# A minibinder against a DUF427 domain

A tryptophan on a loop is the landmark of this site on a DUF427 domain-containing protein from an unclassified Rothia. Aromatic and aliphatic side chains surround it, with charged residues farther out. Every structure and binding outcome described here was computed, and none came from experiment.

Target: MRRYTVRAVASGQEIARTSDALLIEGNFYFPSHDVISEALEPARLRTLCVWKGIARYQHVIVNGERISHGAWVYPLPLPWAWFVKGRVAFDVTQGIDVVQESTQTDINSRENRG

Starting binder, 83 residues in four helices: QASLAFRAFLDAFSSRDYGTNSRSAERRYRPIKRFVRENGITLDAVFELFREAIEEQDGDEEERELFYRRIEEQKDFLRELFQ

Here is the predicted structure of the unmutated complex.
Amino acid sequence: MRRYTVRAVASGQEIARTSDALLIEGNFYFPSHDVISEALEPARLRTLCVWKGIARYQHVIVNGERISHGAWVYPLPLPWAWFVKGRVAFDVTQGIDVVQESTQTDINSRENRG
Amino acid sequence: QASLAFRAFLDAFSSRDYGTNSRSAERRYRPIKRFVRENGITLDAVFELFREAIEEQDGDEEERELFYRRIEEQKDFLRELFQ
Repeated sequence: MRRYTVRAVASGQEIARTSDALLIEGNFYFPSHDVISEALEPARLRTLCVWKGIARYQHVIVNGERISHGAWVYPLPLPWAWFVKGRVAFDVTQGIDVVQESTQTDINSRENRG
Repeated sequence: QASLAFRAFLDAFSSRDYGTNSRSAERRYRPIKRFVRENGITLDAVFELFREAIEEQDGDEEERELFYRRIEEQKDFLRELFQ
């Protein structure tokens, strides 16, 4: 599994890190236990996805910055979308980056291919 | 959770290609149709899950009515998943 890290762009502050992200409709979904819970504040906004269910939004709070509605979760997804239950996705258009990390072996292999 | 079937499901939904017509959407949702058939999911169970999600969080009546209306607008699509 590839490792992904979520960072606030302005501060560089890490919000999440996992080797178990799922890519769904262009968004990476992180297990909740791999997200810094203090970085998330519940929001009132909810949206409907016809096949995943109802998303509940959260604000992202990092280093004194509040990124409004920067994350969302499906706490009660539809049965066929069971795999997203409780996972946190992040809005990369709002100064949040999701970065794929390479292993040390992988990095050395690429450098040696010169 | 069969790992090959799960990966095929995720591949079908990994991109932002939502399809812009009912035929394209129908092809995209075939893994859901298979899941419904194989697991005995009923349309009533789906509506109950939506209702639970709508009612779980504090919200005003206008917001709840909006979501119920949005789900009703998707009723034919939802029924198609059970065909």

That tryptophan, target W80, initially met binder F9, I32, F35, V36, V46 and L81. Each design altered the best binder found so far, called the reference.

## 1. L10I + F67L

Binder L10, in helix 1, touched target L22 and F83, while F67, in helix 4, lay against target R46, T47 and L48. Versus the starting design, this variant was probably the stronger binder, and it became the reference. I10 kept F83 and exchanged L22 for I24, L67 retained only R46, and binder L78 reached target V50. The new hydrophobic shapes may have seated the helices better, though neither change was tested alone.

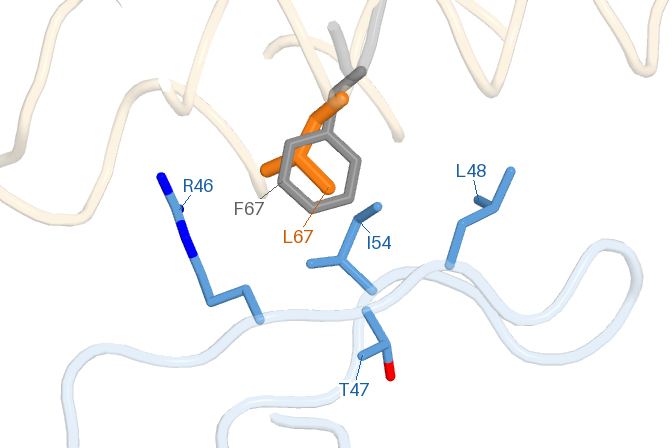
F67L beside target R46, T47, L48 and I54, with the old side chain gray, the new one orange and target residues blue. Here and below, any dashes link polar atoms that lie close in one sampled model; the description keeps to bonds found in a majority of the models.

## 2. R16K + D58E

Binder loop residue R16 touched target E25 and G26 and hydrogen-bonded to N27 and the G26 backbone. D58, in another loop, had no lasting target contact. The pair was predicted to leave binding about unchanged, so the reference stood. K16 merely grazed E25, and E58 stayed clear, suggesting that the arginine's hydrogen bonds were dispensable.

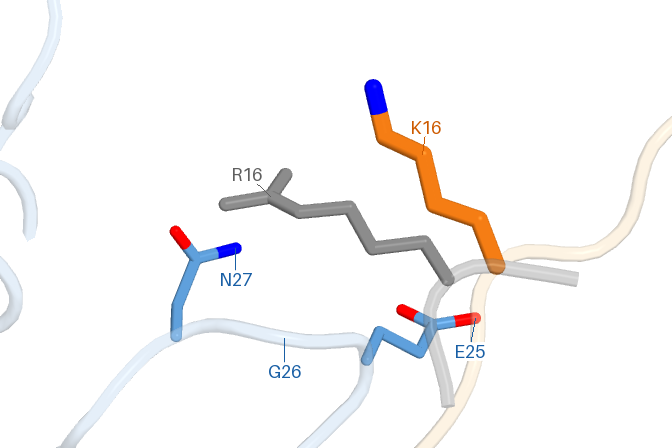
R16K with target E25, G26 and N27.

## 3. R16K

Here the same hydrogen-bonding arginine was replaced alone. After R16K, the binder likely bound as before, and the change was not kept. Lysine rested against target E25 and G26 without the hydrogen bonds. Retaining a positive charge near E25 may have been enough.

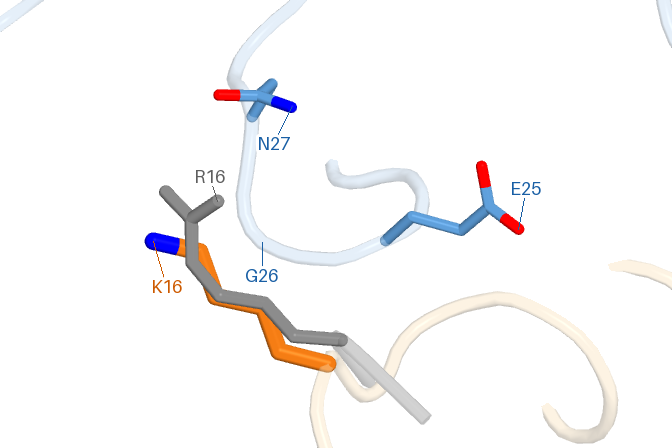
R16K near target E25, G26 and N27.

## 4. S15K

Binder loop residue S15 only brushed target E25 and G26. In the model, S15K made the binder no more or less sticky, and it was set aside. Lysine remained equally peripheral, while binder L49 lost touch with target L78. A nearby opposite charge apparently offered little without a salt bridge.

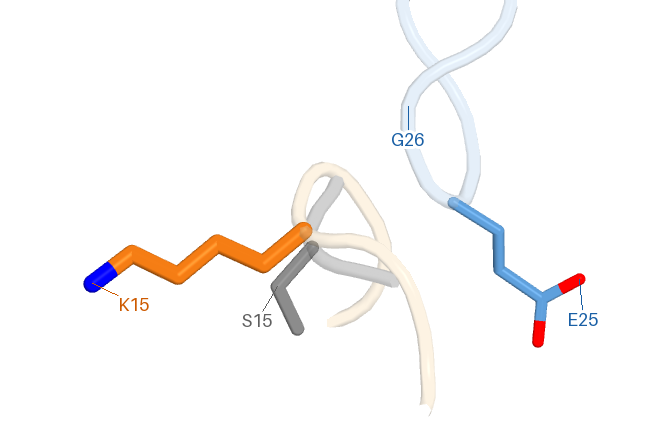
S15K beside target E25 and G26.

## 5. Q57D

Binder Q57, in the loop after helix 3, leaned on target R46. With Q57D applied, predicted binding was maintained, and the reference stayed. Aspartate formed salt bridges with target R46 and R56, and binder L67 reached target I54. However, R46 lost its hydrogen bonds to the backbone of binder A53 and I54 and its salt bridge to binder E63. The gains and losses plausibly cancelled.

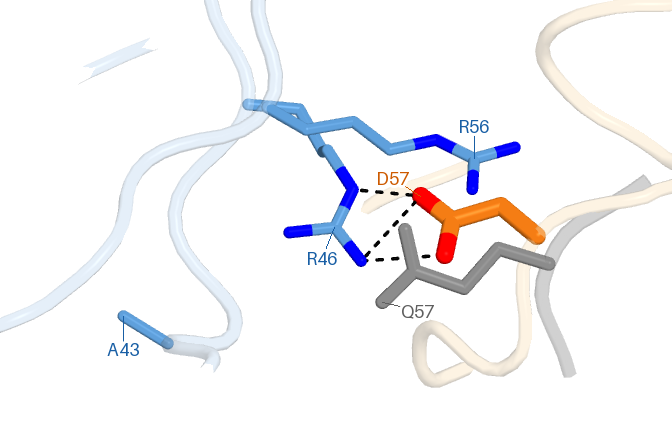
Q57D with target A43, R46 and R56.

## 6. Y18A

Binder loop residue Y18 lay against target E25. Predicted binding by the Y18A variant resembled that of the reference, which was retained. Alanine made no persistent target contact, so the ring had probably contributed little.

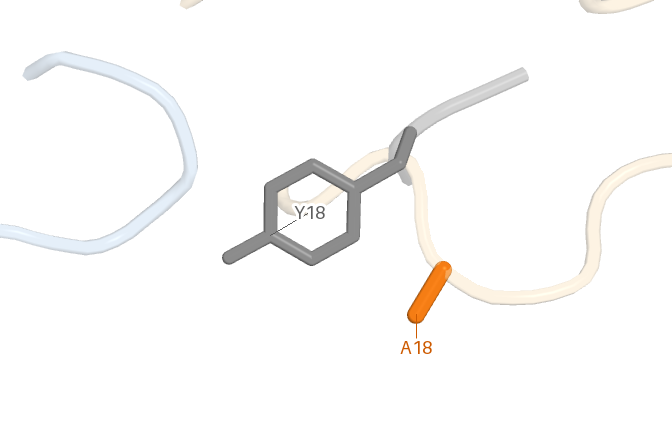
Y18A, with the old binder overlaid on the new pose and no target residue near enough to draw.

## 7. I32V + Q57E

Binder I32, in helix 2, touched target W51 and W80, and Q57 touched target R46. This variant was probably a far weaker binder than the reference and was dropped. V32 lost W51. E57 formed salt bridges with R46 and R56, but binder A53 lost its backbone hydrogen bond to R46, as did binder S14 its backbone bonds to target E25 and G26. Since an acid at 57 had been tolerated, suspicion fell on the shortened side chain at 32, although glutamate's extra length could also have mattered.

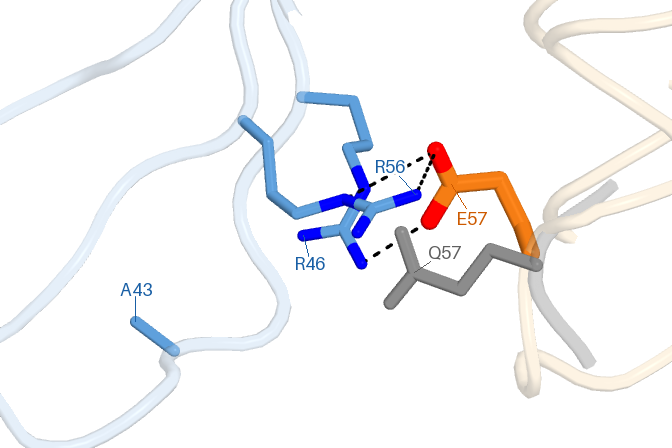
Q57E with target A43, R46 and R56.

## 8. F6Y + A53M

Binder F6, in helix 1, met target W82 and F83. A53, in helix 3, touched target I54 and L76, and its backbone bonded to R46. The changes were predicted to weaken binding and were discarded. Both new residues kept those contacts, yet binder S14 lost its backbone bonds and I32 lost target W51. Added bulk at either position may have shifted the binder.

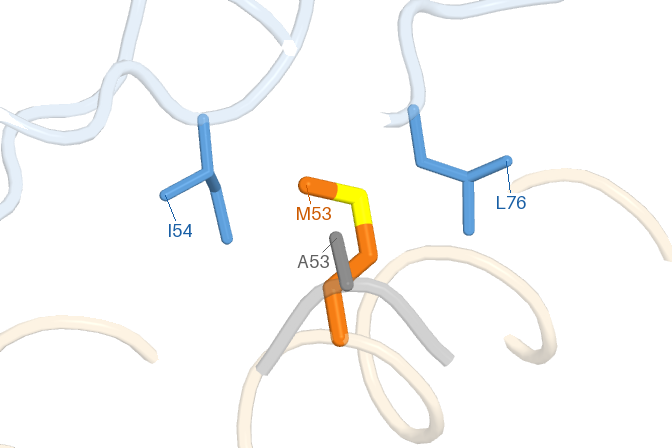
A53M beside target I54 and L76.

## 9. F13V + F77L

Binder F13, in helix 1, rested on target W51 and shared a backbone hydrogen bond with E25. F77, in helix 4, touched target V50. After these changes, the binder likely bound far more loosely, so the reference stood. Both smaller residues kept their partners, and V13 added side contacts with target I24 and E25. Despite gains elsewhere, including a salt bridge from binder E63 to target R44, binder F6 left target W82 and S14 again lost its backbone bonds. One or both rings may have been needed to hold the binder in register.

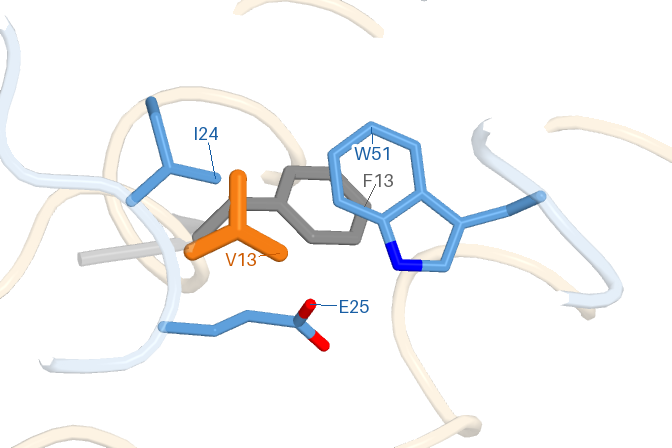
F13V with target I24, E25 and W51.

## 10. A53E + R64D

Binder A53 sat against target I54 and L76 with its backbone bonded to R46, which R64, in helix 4, scarcely reached. The pair left the modelled binder about as sticky as before and was not adopted. E53 kept the nonpolar contacts and D64 formed a salt bridge with R46, but the backbone bonds from binder positions 53 and 54 disappeared. As with Q57D, one way of holding R46 seemed to replace another.

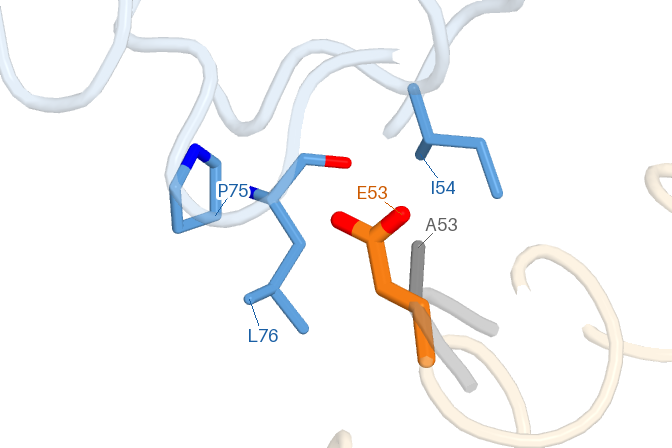
A53E with target I54, P75 and L76.

## 11. Y18H + A53Y

Binder Y18 touched target E25, and A53 contacted target R46, I54 and L76. With both changes applied, predicted binding was reduced, and neither was kept. H18 lost E25, and Y53 added target P75. R46 lost its bonds to binder 53, 54 and E63, and binder L49 left target L78. Because Y18A had been tolerated, the ring at 53 was the likelier cause, perhaps displacing R46's partners without supplying a replacement.

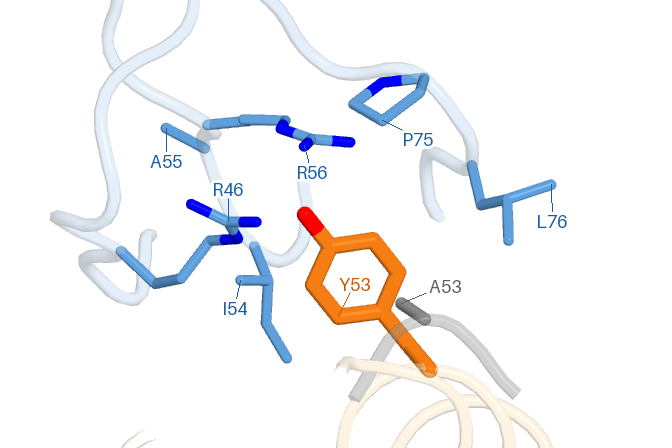
A53Y among target R46, I54, R56, P75 and L76.

## 12. A25R + L49T

Binder A25, in helix 2, had no regular target contact, while L49, in helix 3, touched target L78 and P79. Predicted binding by this variant surpassed that of the reference, which it replaced. R25 stayed off the target, and T49 kept only L78. The contacts did not explain the gain or show which change produced it.

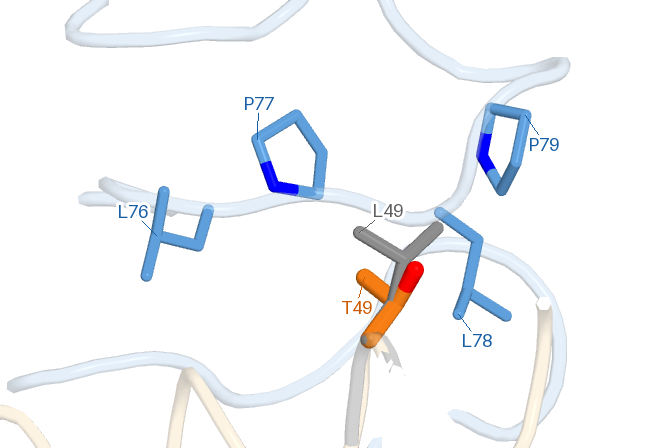
L49T beside target L76, P77, L78 and P79.

## 13. F6E

Binder F6 lay against target W82 and F83. The F6E variant was probably the stronger binder, and it became the reference. Glutamate touched only W82, but binder F9 gained W82 and F13 gained target I24 and F83. Removing the ring may have let these neighbors settle closer, a benefit that the tyrosine of design 8 would not have offered.

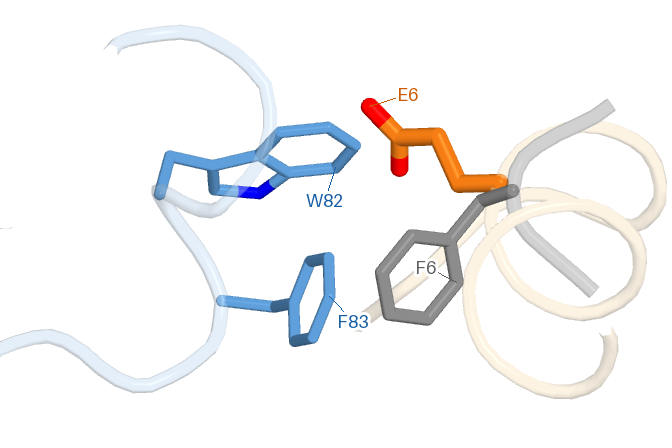
F6E with target W82 and F83.

## 14. I10D + S15K

Binder I10 touched target F83, and S15 skimmed target E25 and G26. The pair was predicted to weaken binding and was dropped. D10 hardly reached target L23 and I24, and K15 lost contact. Binder E6 gained target L22 and F83, and F9 gained W51, but the contacts F9 and F13 had just acquired were lost. S15K had been neutral on an earlier reference, so a charge in the hydrophobic patch at position 10 was the likelier fault.

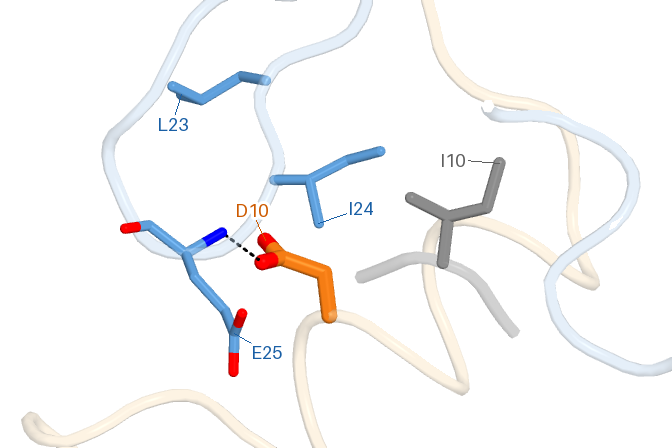
I10D near target L23, I24 and E25, with the old binder overlaid on the new pose.

## 15. R16K + V36I

Binder R16 now simply rested on target E25 and G26, and V36, in helix 2, touched target W80. After these changes, the binder likely bound as before, and the reference stayed. K16 kept only G26, while I36 kept W80. The extra carbon at 36 apparently fitted without adding much.

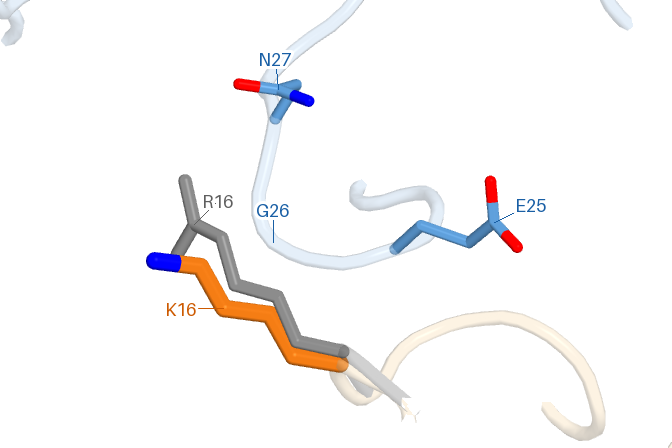
R16K beside target E25, G26 and N27.

## 16. F9V + R64I

Binder F9, in helix 1, spanned target W80, W82 and F83, while R64 grazed target R46. The changes made little difference to predicted stickiness and were not kept. V9 touched target W51 and F83, and I64 remained marginal. Binder F13 traded target I24 and F83 for E25, S14 left L23, and binder E6 and Y18 gained F83 and E25, respectively. This rearrangement may have offset the missing ring.

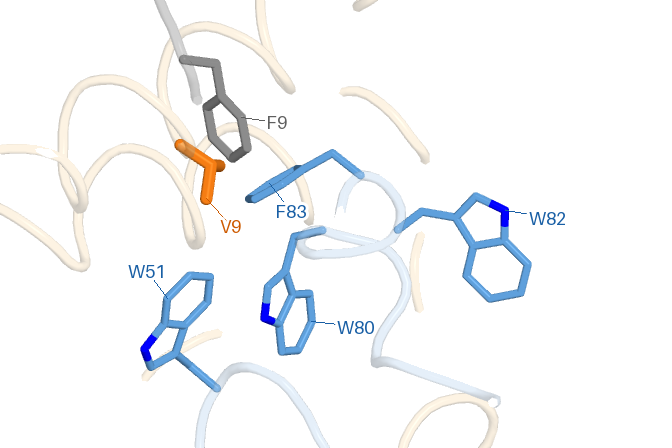
F9V among target W51, W80, W82 and F83.

## What the target wants

The best binder was design 13, carrying F6E + L10I + A25R + L49T + F67L. It was predicted to bind far better than the starting design, with a confidently modelled interface.

Final binder: QASLAERAFIDAFSSRDYGTNSRSRERRYRPIKRFVRENGITLDAVFETFREAIEEQDGDEEERELLYRRIEEQKDFLRELFQ

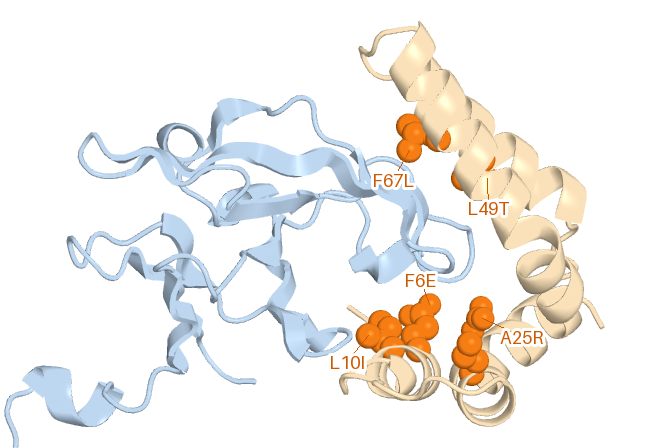
The final complex, with the target pale blue, the binder pale orange and side chains that differ from the start as orange spheres.

The predictions favored a hydrophobic face around target W51, W80, W82 and F83, supplied by binder F9, I10, F13, Y29, I32, F35 and V36. Binder F50 covered target L48, I54 and L78, and F77 met target V50. Position 10 appeared to need a nonpolar side chain, whereas position 6 did better with glutamate than phenylalanine. Valine was tolerated at 9, but shrinking 32, or 13 and 77, accompanied the largest predicted losses, always in paired changes.

Among polar contacts, the models favored preserving the backbone bonds from binder S14 to target E25 and G26, since every design that lost them fared worse. Target R46 seemed content with either backbone bonds or added acidic partners, but extra salt bridges brought no net gain. Alanine or glutamate suited binder position 53, while methionine and tyrosine appeared only in designs predicted to be weaker. Binder positions 15, 16, 18, 58 and 64 looked permissive. Overall, the predictions argued against charge at 10, hydrophobic bulk at 53 and any new contact gained at the cost of the backbone pairing at S14.